The target is a glutaredoxin domain-containing protein from Actinomycetota.

Target sequence: MARDVVLYVEQPGSMEGTQTEEFLREMGVNFTIRNIADGDEKAVAELERLEASTTPVTVAGDEVIVGFDRERLEKLAKS

Starting antibody Fv, numbered sequentially along each chain: VH: EVQLVESGGGLVQPGGSLRLSCAASGFTFRLRAMVWVRQAPGKGLEWVAFITGLSGSTYYADTMKGRFTISRDNSKNTLYLQMNSLRAEDTAVYYCTRPGSGGKHLDVWGQGTLVTVSS VL: DIQMTQSPSSLSASVGDRVTITCSASSSVDDVYWYQQKPGKSPKPWIYRTSNLASGVPSRFSGSGSGTDFTLTISSLQPEDFATYYCQHTEVGGMTFGQGTKVEIK

Co-folded model of the target and the binder:
Amino acid sequence: MARDVVLYVEQPGSMEGTQTEEFLREMGVNFTIRNIADGDEKAVAELERLEASTTPVTVAGDEVIVGFDRERLEKLAKS
Amino acid sequence: EVQLVESGGGLVQPGGSLRLSCAASGFTFRLRAMVWVRQAPGKGLEWVAFITGLSGSTYYADTMKGRFTISRDNSKNTLYLQMNSLRAEDTAVYYCTRPGSGGKHLDVWGQGTLVTVSS
Amino acid sequence: DIQMTQSPSSLSASVGDRVTITCSASSSVDDVYWYQQKPGKSPKPWIYRTSNLASGVPSRFSGSGSGTDFTLTISSLQPEDFATYYCQHTEVGGMTFGQGTKVEIK
Repeated sequence: MARDVVLYVEQPGSMEGTQTEEFLREMGVNFTIRNIADGDEKAVAELERLEASTTPVTVAGDEVIVGFDRERLEKLAKS
Repeated sequence: EVQLVESGGGLVQPGGSLRLSCAASGFTFRLRAMVWVRQAPGKGLEWVAFITGLSGSTYYADTMKGRFTISRDNSKNTLYLQMNSLRAEDTAVYYCTRPGSGGKHLDVWGQGTLVTVSS
Repeated sequence: DIQMTQSPSSLSASVGDRVTITCSASSSVDDVYWYQQKPGKSPKPWIYRTSNLASGVPSRFSGSGSGTDFTLTISSLQPEDFATYYCQHTEVGGMTFGQGTKVEIK
């Protein structure tokens, strides 16, 4: 069963966020982008729950990938 | 209750420097972008600078670029504006603000702190 | 760079009058935001996304427009509406405010 994938970013100005978004698109992953710089209250609450200390953060079910982690993101795309 | 309280304004000579602070409370500061806006006496509102929460990416209005530095200390829930090489036209009330839902507007404003640049 | 021009710069009107403030953008924009500022106070959010009243804003206020032309209207001016009103737009390059419209009660 396909998992919902959410990419949390802080844009504009994050190179790592841009790299992650572009990689997921190139690998054909369906995902939703949430930008906490926009004051998205649900996204802020989720990153607070995860105790995030940086962005980007990619969430797929129980998997939480911090930063541009090519190996983990590639593995996510092939699942 | 969400609050933003600015401090650090005062009288400074042209060419001088000043650091403004903004104490934030009532929300998860480290996860929210923050903005400085200024208003010269009897004049309108002018955007100064923007900083993201966790990543700390910064943007400046063209007229302030190179002289002003926005920064934050998330452990102290504090936003800063370092102003260098001050000019008479920098005389203004400086407001600490927080973007609202969608990021296109400013939903929370502090009371402002006055900076006067004069000989 | 998109410029926001408000008209008029100031106006004086009587309690009960219908008041209209315009905000013109130098090129097409998606939405504008409005703020009310009373003397000696910080601005307050007033209308978001062109036509949506912020919490606590009286129903006598309305916003409309599209493209380059936007309006804030007060259907029946009250003494507490004395203030300066600013329109604003945000793009990737930053925030731009109109120069403000000062509303005085006659």

All structures and effects on binding described here come from computation, and none from experiment.

## Step 1: H:R32K + H:S101D

The calculation strongly disfavors H:R32K + H:S101D (H: and L: mark the antibody's heavy and light chains; unprefixed residues are the target's). In the starting design, H:Arg32 of CDR-H1 forms a salt bridge with Glu41, while H:Ser101 of CDR-H3 grazes Asp38 and Gly39. The variant cannot be placed reliably, so its contacts are unknown. Lysine may reproduce the arginine's geometry poorly, and aspartate brings negative charge to an acidic patch. Either could be responsible. The starting design remains the template, the best so far and the base for the next mutations.

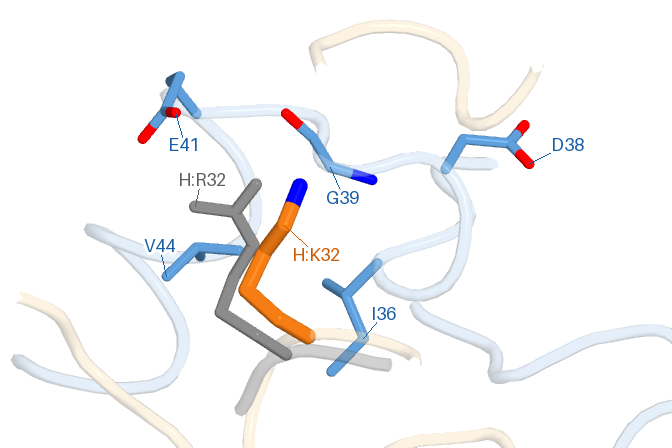
H:R32K overlaid on the earlier pose near Asp38, Glu41 and Val44, with the old side chain gray, the new one orange and target residues blue. Here and below, any dashes link polar atoms that lie close in one sampled model; the description keeps to bonds found in a majority of the models.

## Step 2: H:R32H

Predicted affinity falls sharply with H:R32H, and again no dependable pose emerges. Histidine is shorter than arginine and mostly neutral at physiological pH, so it probably cannot maintain the salt bridge to Glu41. This single mutation shows that the position is sensitive, and H:Arg32 stays.

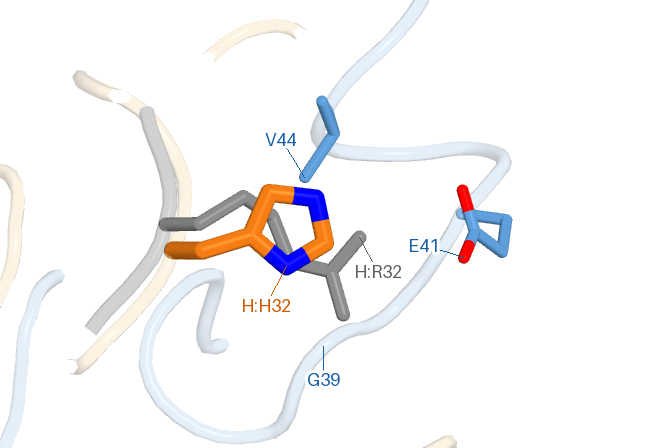
H:R32H superimposed on the earlier pose, with Gly39, Glu41 and Val44.

## Step 3: H:G53R + H:G102K

H:G53R + H:G102K ranks worse than the template. In CDR-H2, H:Arg53 keeps the glycine's backbone hydrogen bond to Glu10, lies against Glu10 and Ile36, and bonds to the Ile36 backbone. H:Lys102 hydrogen-bonds to the Asp38 backbone, but the glycine's main-chain pairing with that residue is gone.

CDR-H1 also loses packing against Ala37, Leu47 and Glu48. Long side chains in place of two glycines may disturb the close fit, even when their charge complements the target. Neither is kept.

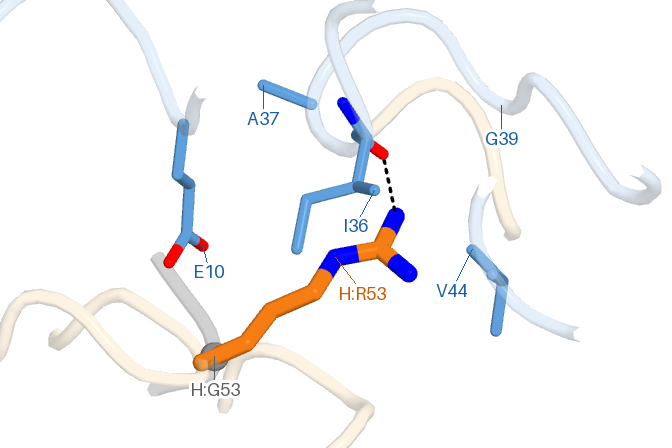
H:G53R with Glu10, Ile36, Ala37, Gly39 and Val44.

## Step 4: H:P99V + H:G103N

Predicted affinity rises with H:P99V + H:G103N. H:Pro99 has no persistent target contact, whereas H:Val99 rests against Asp38. H:Asn103 makes the same main-chain hydrogen bond to Asp38 as the glycine it replaces.

Between them, H:Ser101 and H:Gly102 gain backbone bonds to Gly39, and the H:Ser101 backbone also bonds to Glu41. CDR-H2 gives up contacts with Ala52 and the Gly13 backbone. Removing proline's ring may let CDR-H3 settle along the target, though this step cannot separate the two mutations. Both enter the template.

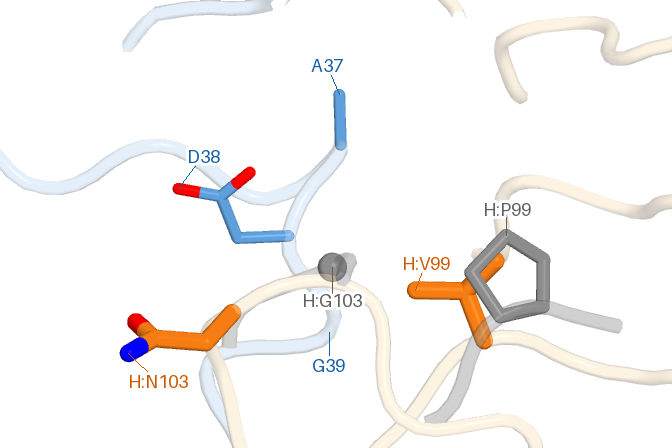
H:P99V and H:G103N beside Ala37, Asp38 and Gly39.

## Step 5: H:R98P + H:G102D

H:R98P + H:G102D is predicted to be severely damaging, and the model finds no trustworthy binding arrangement. In the template, H:Arg98 makes no lasting target contact, while H:Gly102 pairs with the backbones of Asp38 and Gly39. Proline could distort the base of CDR-H3, and aspartate could be repelled by Asp38 and Asp40. Both mutations are dropped.

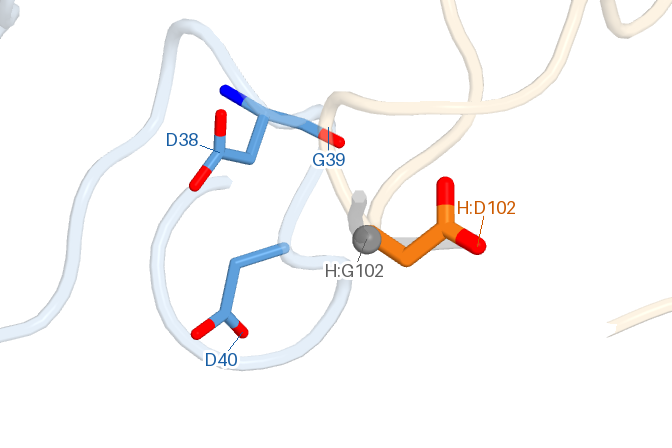
H:G102D placed on the earlier pose beside Asp38, Gly39 and Asp40.

## Step 6: H:F50P + H:K104R

With H:F50P + H:K104R, predicted affinity is lower. H:Phe50 only brushes Ala37, and proline loses even that. H:Lys104 bonds to Asp38 through its backbone; H:Arg104 instead lies against Asp38, forms a salt bridge with it and hydrogen-bonds to the Gln11 backbone.

H:Ser57 gains contact with Gly13, but the bonds from H:Tyr59 to Pro12 and from H:Ser101 to Glu41 disappear. The arginine's contacts look useful, so the cost may come from putting proline in the strand that supports CDR-H2. The template is unchanged.

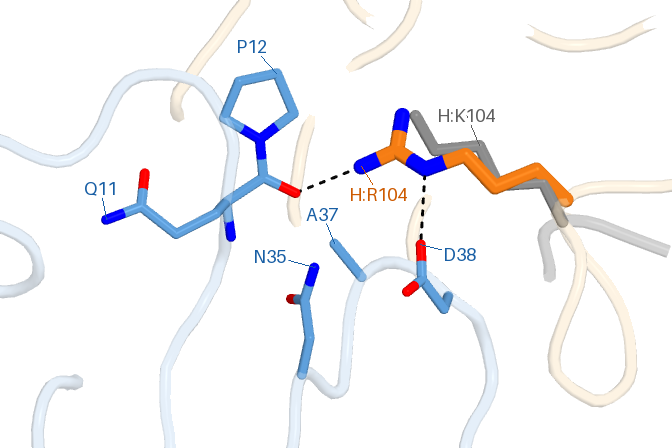
H:K104R among Gln11, Pro12, Asn35, Ala37 and Asp38.

## Step 7: H:S57D + H:K104V

The calculation disfavors H:S57D + H:K104V. H:Ser57 sits at the fringe of Pro12 and Gly13, whereas H:Asp57 contacts Gly13 and Ser14 and bonds to the Met15 backbone. H:Val104 meets Pro12 but lacks the lysine's backbone bond to Asp38.

The antibody shifts, gaining contacts around Gly13 while CDR-H1 loses hydrogen bonds to Glu48 and Ala52 and packing against Leu47. That appears to be a poor trade, and removing a positive charge near Asp38 may add to it. Neither mutation is retained.

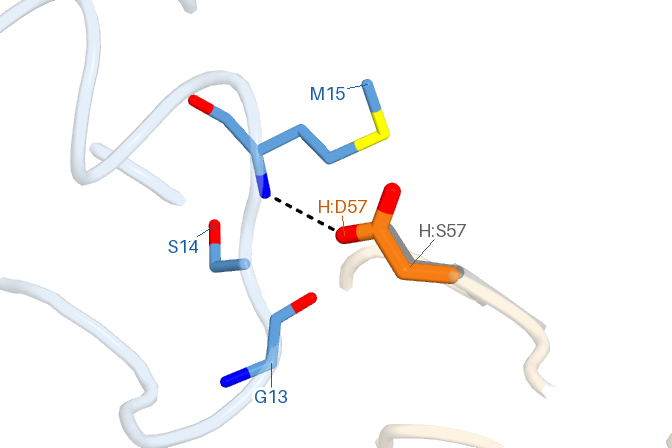
H:S57D near Gly13, Ser14 and Met15, with the old binder overlaid on the new pose.

## Step 8: H:S57T

H:S57T is predicted to be tolerated, with essentially no change in rank. Like serine, threonine only skims Pro12 and Gly13, so its extra methyl group seems to find little to do. The template keeps serine.

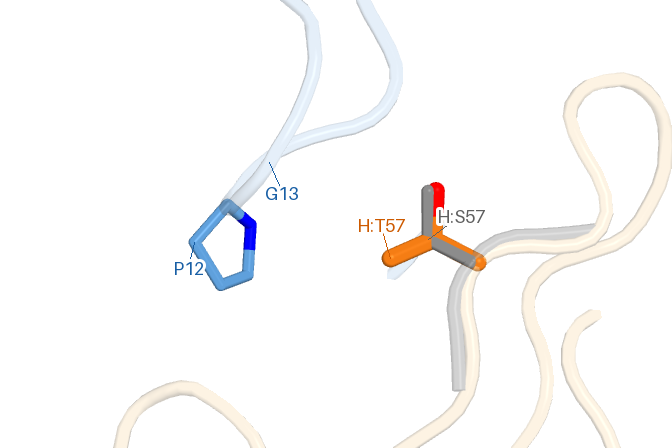
H:S57T next to Pro12 and Gly13.

## Step 9: H:V99P + L:E91W

H:V99P + L:E91W ranks far worse. Restoring proline removes the valine's contact with Asp38. H:Ser101 now touches Glu41 but loses its backbone bonds to Gly39 and Glu41, and H:Ala33 leaves Ala37. This undoes much of what appeared in step 4, supporting a role for H:Val99 in shaping the loop.

Neither L:Glu91 nor L:Trp91, in CDR-L3, consistently reaches the target, although the bulky tryptophan could do harm indirectly. The pair is discarded.

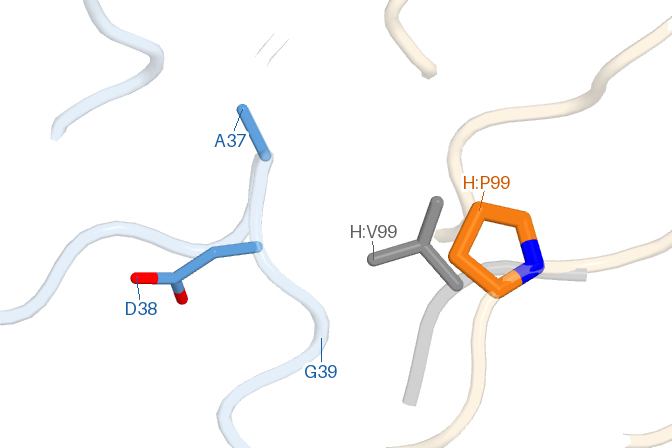
H:V99P with Ala37, Asp38 and Gly39.

## Step 10: L:V92G

Predicted affinity is about the same with L:V92G. L:Val92 leans against Pro12, and glycine gives up that contact, suggesting that it contributes little. Valine stays in the template.

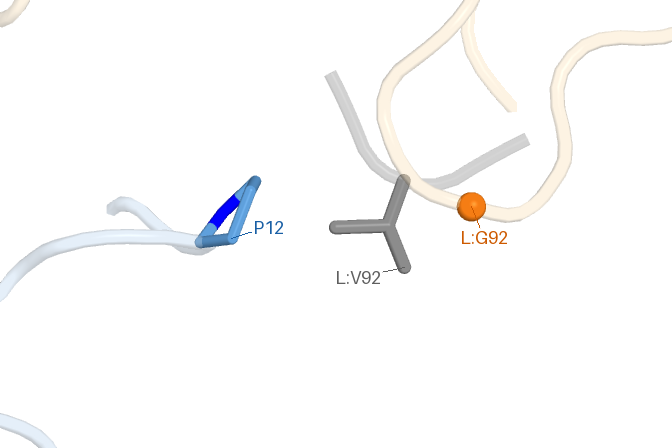
L:V92G opposite Pro12.

## Step 11: H:L31M

H:L31M lowers predicted affinity steeply and leaves the pose uncertain. H:Leu31 nestles against Val44, Leu47 and Glu48 on a target helix. Methionine is also hydrophobic, but it is longer, unbranched and more flexible, so leucine's shape probably matters here. Leucine is retained.

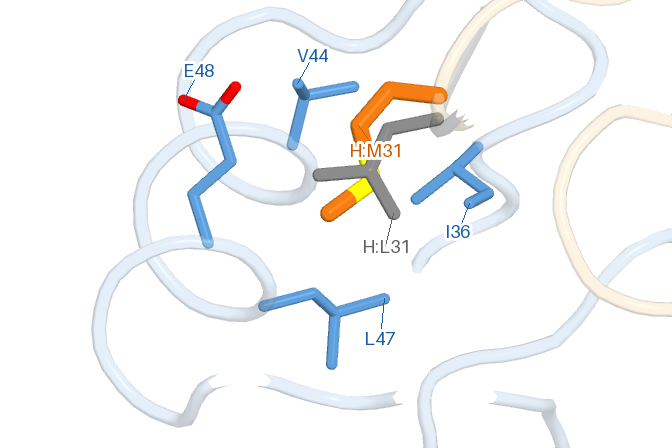
H:L31M with Ile36, Val44, Leu47 and Glu48.

## Step 12: H:K104R + L:V92A

The calculation favors H:K104R + L:V92A. As in step 6, H:Arg104 adds packing and a salt bridge with Asp38, plus a hydrogen bond to the Gln11 backbone. This time the main-chain bond to Asp38 survives too. L:Ala92 keeps only a faint contact with Pro12.

Arginine's broad guanidinium group can engage several acceptors at once. Since removing the L:Val92 side chain changes little, arginine is the likelier source of the gain, although it is never tested alone. Both mutations join the template.

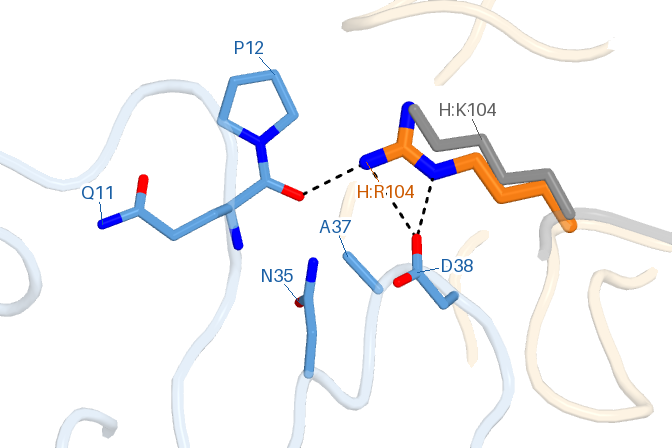
H:K104R in the setting of Gln11, Pro12, Asn35, Ala37 and Asp38.

## Step 13: H:N103G

H:N103G, which restores the original residue, is predicted to be advantageous. Both residues make the same backbone bond to Asp38, so the contacts do not explain the gain. Glycine may simply fit the loop with less strain. The result also suggests that H:P99V drove the improvement in step 4. Glycine goes into the template.

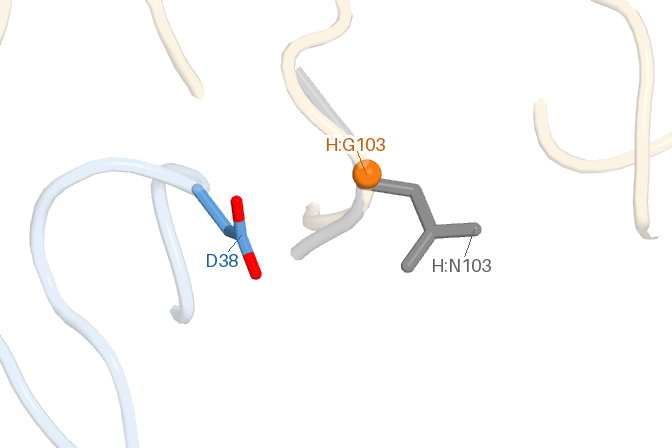
H:N103G beside Asp38.

## Step 14: H:L31M + L:G93Q

Predicted affinity is much lower for H:L31M + L:G93Q. H:Met31 contacts the same Val44, Leu47 and Glu48 as leucine, and L:Gln93 turns glycine's marginal contact with Pro12 into packing.

H:Leu54 picks up Ile36 and Thr55, and H:Ser101 touches Glu41. However, H:Arg32 loses Val44, H:Ala33 loses Ala37 and H:Val99 loses Asp38. Given step 11, methionine is the main suspect, perhaps because it unseats its neighbors. Neither mutation is carried forward.

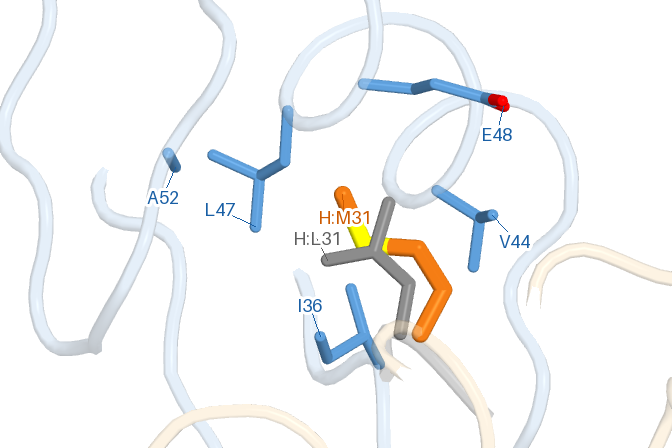
H:L31M amid Ile36, Val44, Leu47, Glu48 and Ala52.

## Step 15: H:S57Y

H:S57Y ranks about level with the template. Tyrosine lies against Gly13 and Ser14, where serine only grazes the loop, but H:Ser55 loses its packing against Glu10. The two effects may cancel, and serine remains.

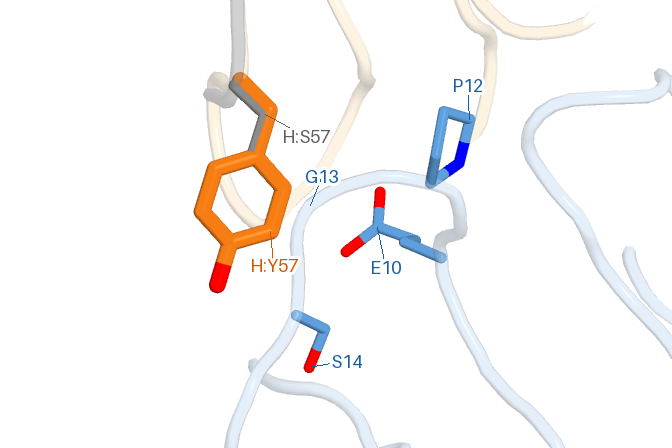
H:S57Y with Glu10, Pro12, Gly13 and Ser14.

## The final design and what the target wants

The best design is the template from step 13, carrying H:P99V + H:K104R + L:V92A. It ranks far better than the start, and its interface is predicted with confidence.

Final sequence: VH: EVQLVESGGGLVQPGGSLRLSCAASGFTFRLRAMVWVRQAPGKGLEWVAFITGLSGSTYYADTMKGRFTISRDNSKNTLYLQMNSLRAEDTAVYYCTRVGSGGRHLDVWGQGTLVTVSS VL: DIQMTQSPSSLSASVGDRVTITCSASSSVDDVYWYQQKPGKSPKPWIYRTSNLASGVPSRFSGSGSGTDFTLTISSLQPEDFATYYCQHTEAGGMTFGQGTKVEIK

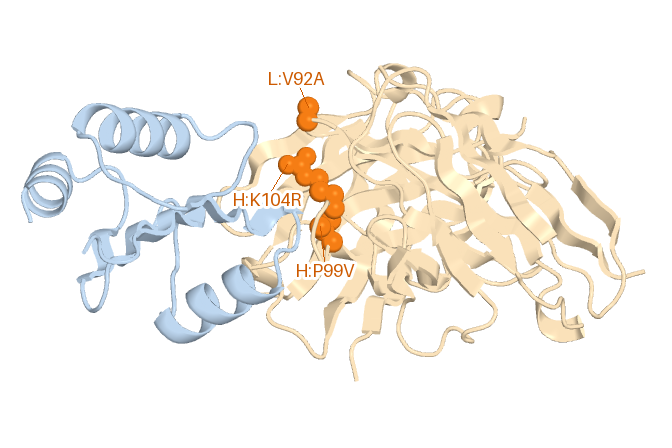
The final complex, with the target pale blue, the binder pale orange and the side chains that differ from the start shown as orange spheres.

The predictions favor a heavy chain that holds three parts of this acidic target. Along the helix from Glu41 to Glu48, they prefer the branched hydrophobe H:Leu31 and the long cation H:Arg32, with H:Thr28 hydrogen-bonding to Glu48. At Asp38 and Gly39, they favor a CDR-H3 that bonds through its backbone, with valine at H:99, small residues at H:101 to H:103, and arginine at H:104 reaching both Asp38 and Gln11. On the loop from Glu10 to Gly13, the backbone of H:Gly53 to H:Ser55 holds Glu10, and H:Tyr59 covers Pro12.

H:57 and L:92 tolerate some variation, but extra contacts around Gly13 bring no predicted gain. The clearest things to avoid are methionine at H:31 and histidine at H:32. Evidence from paired mutations also argues against acidic residues facing Asp38 to Glu41, long side chains replacing H:Gly53 and H:Gly102, and proline at H:50, H:98 or H:99.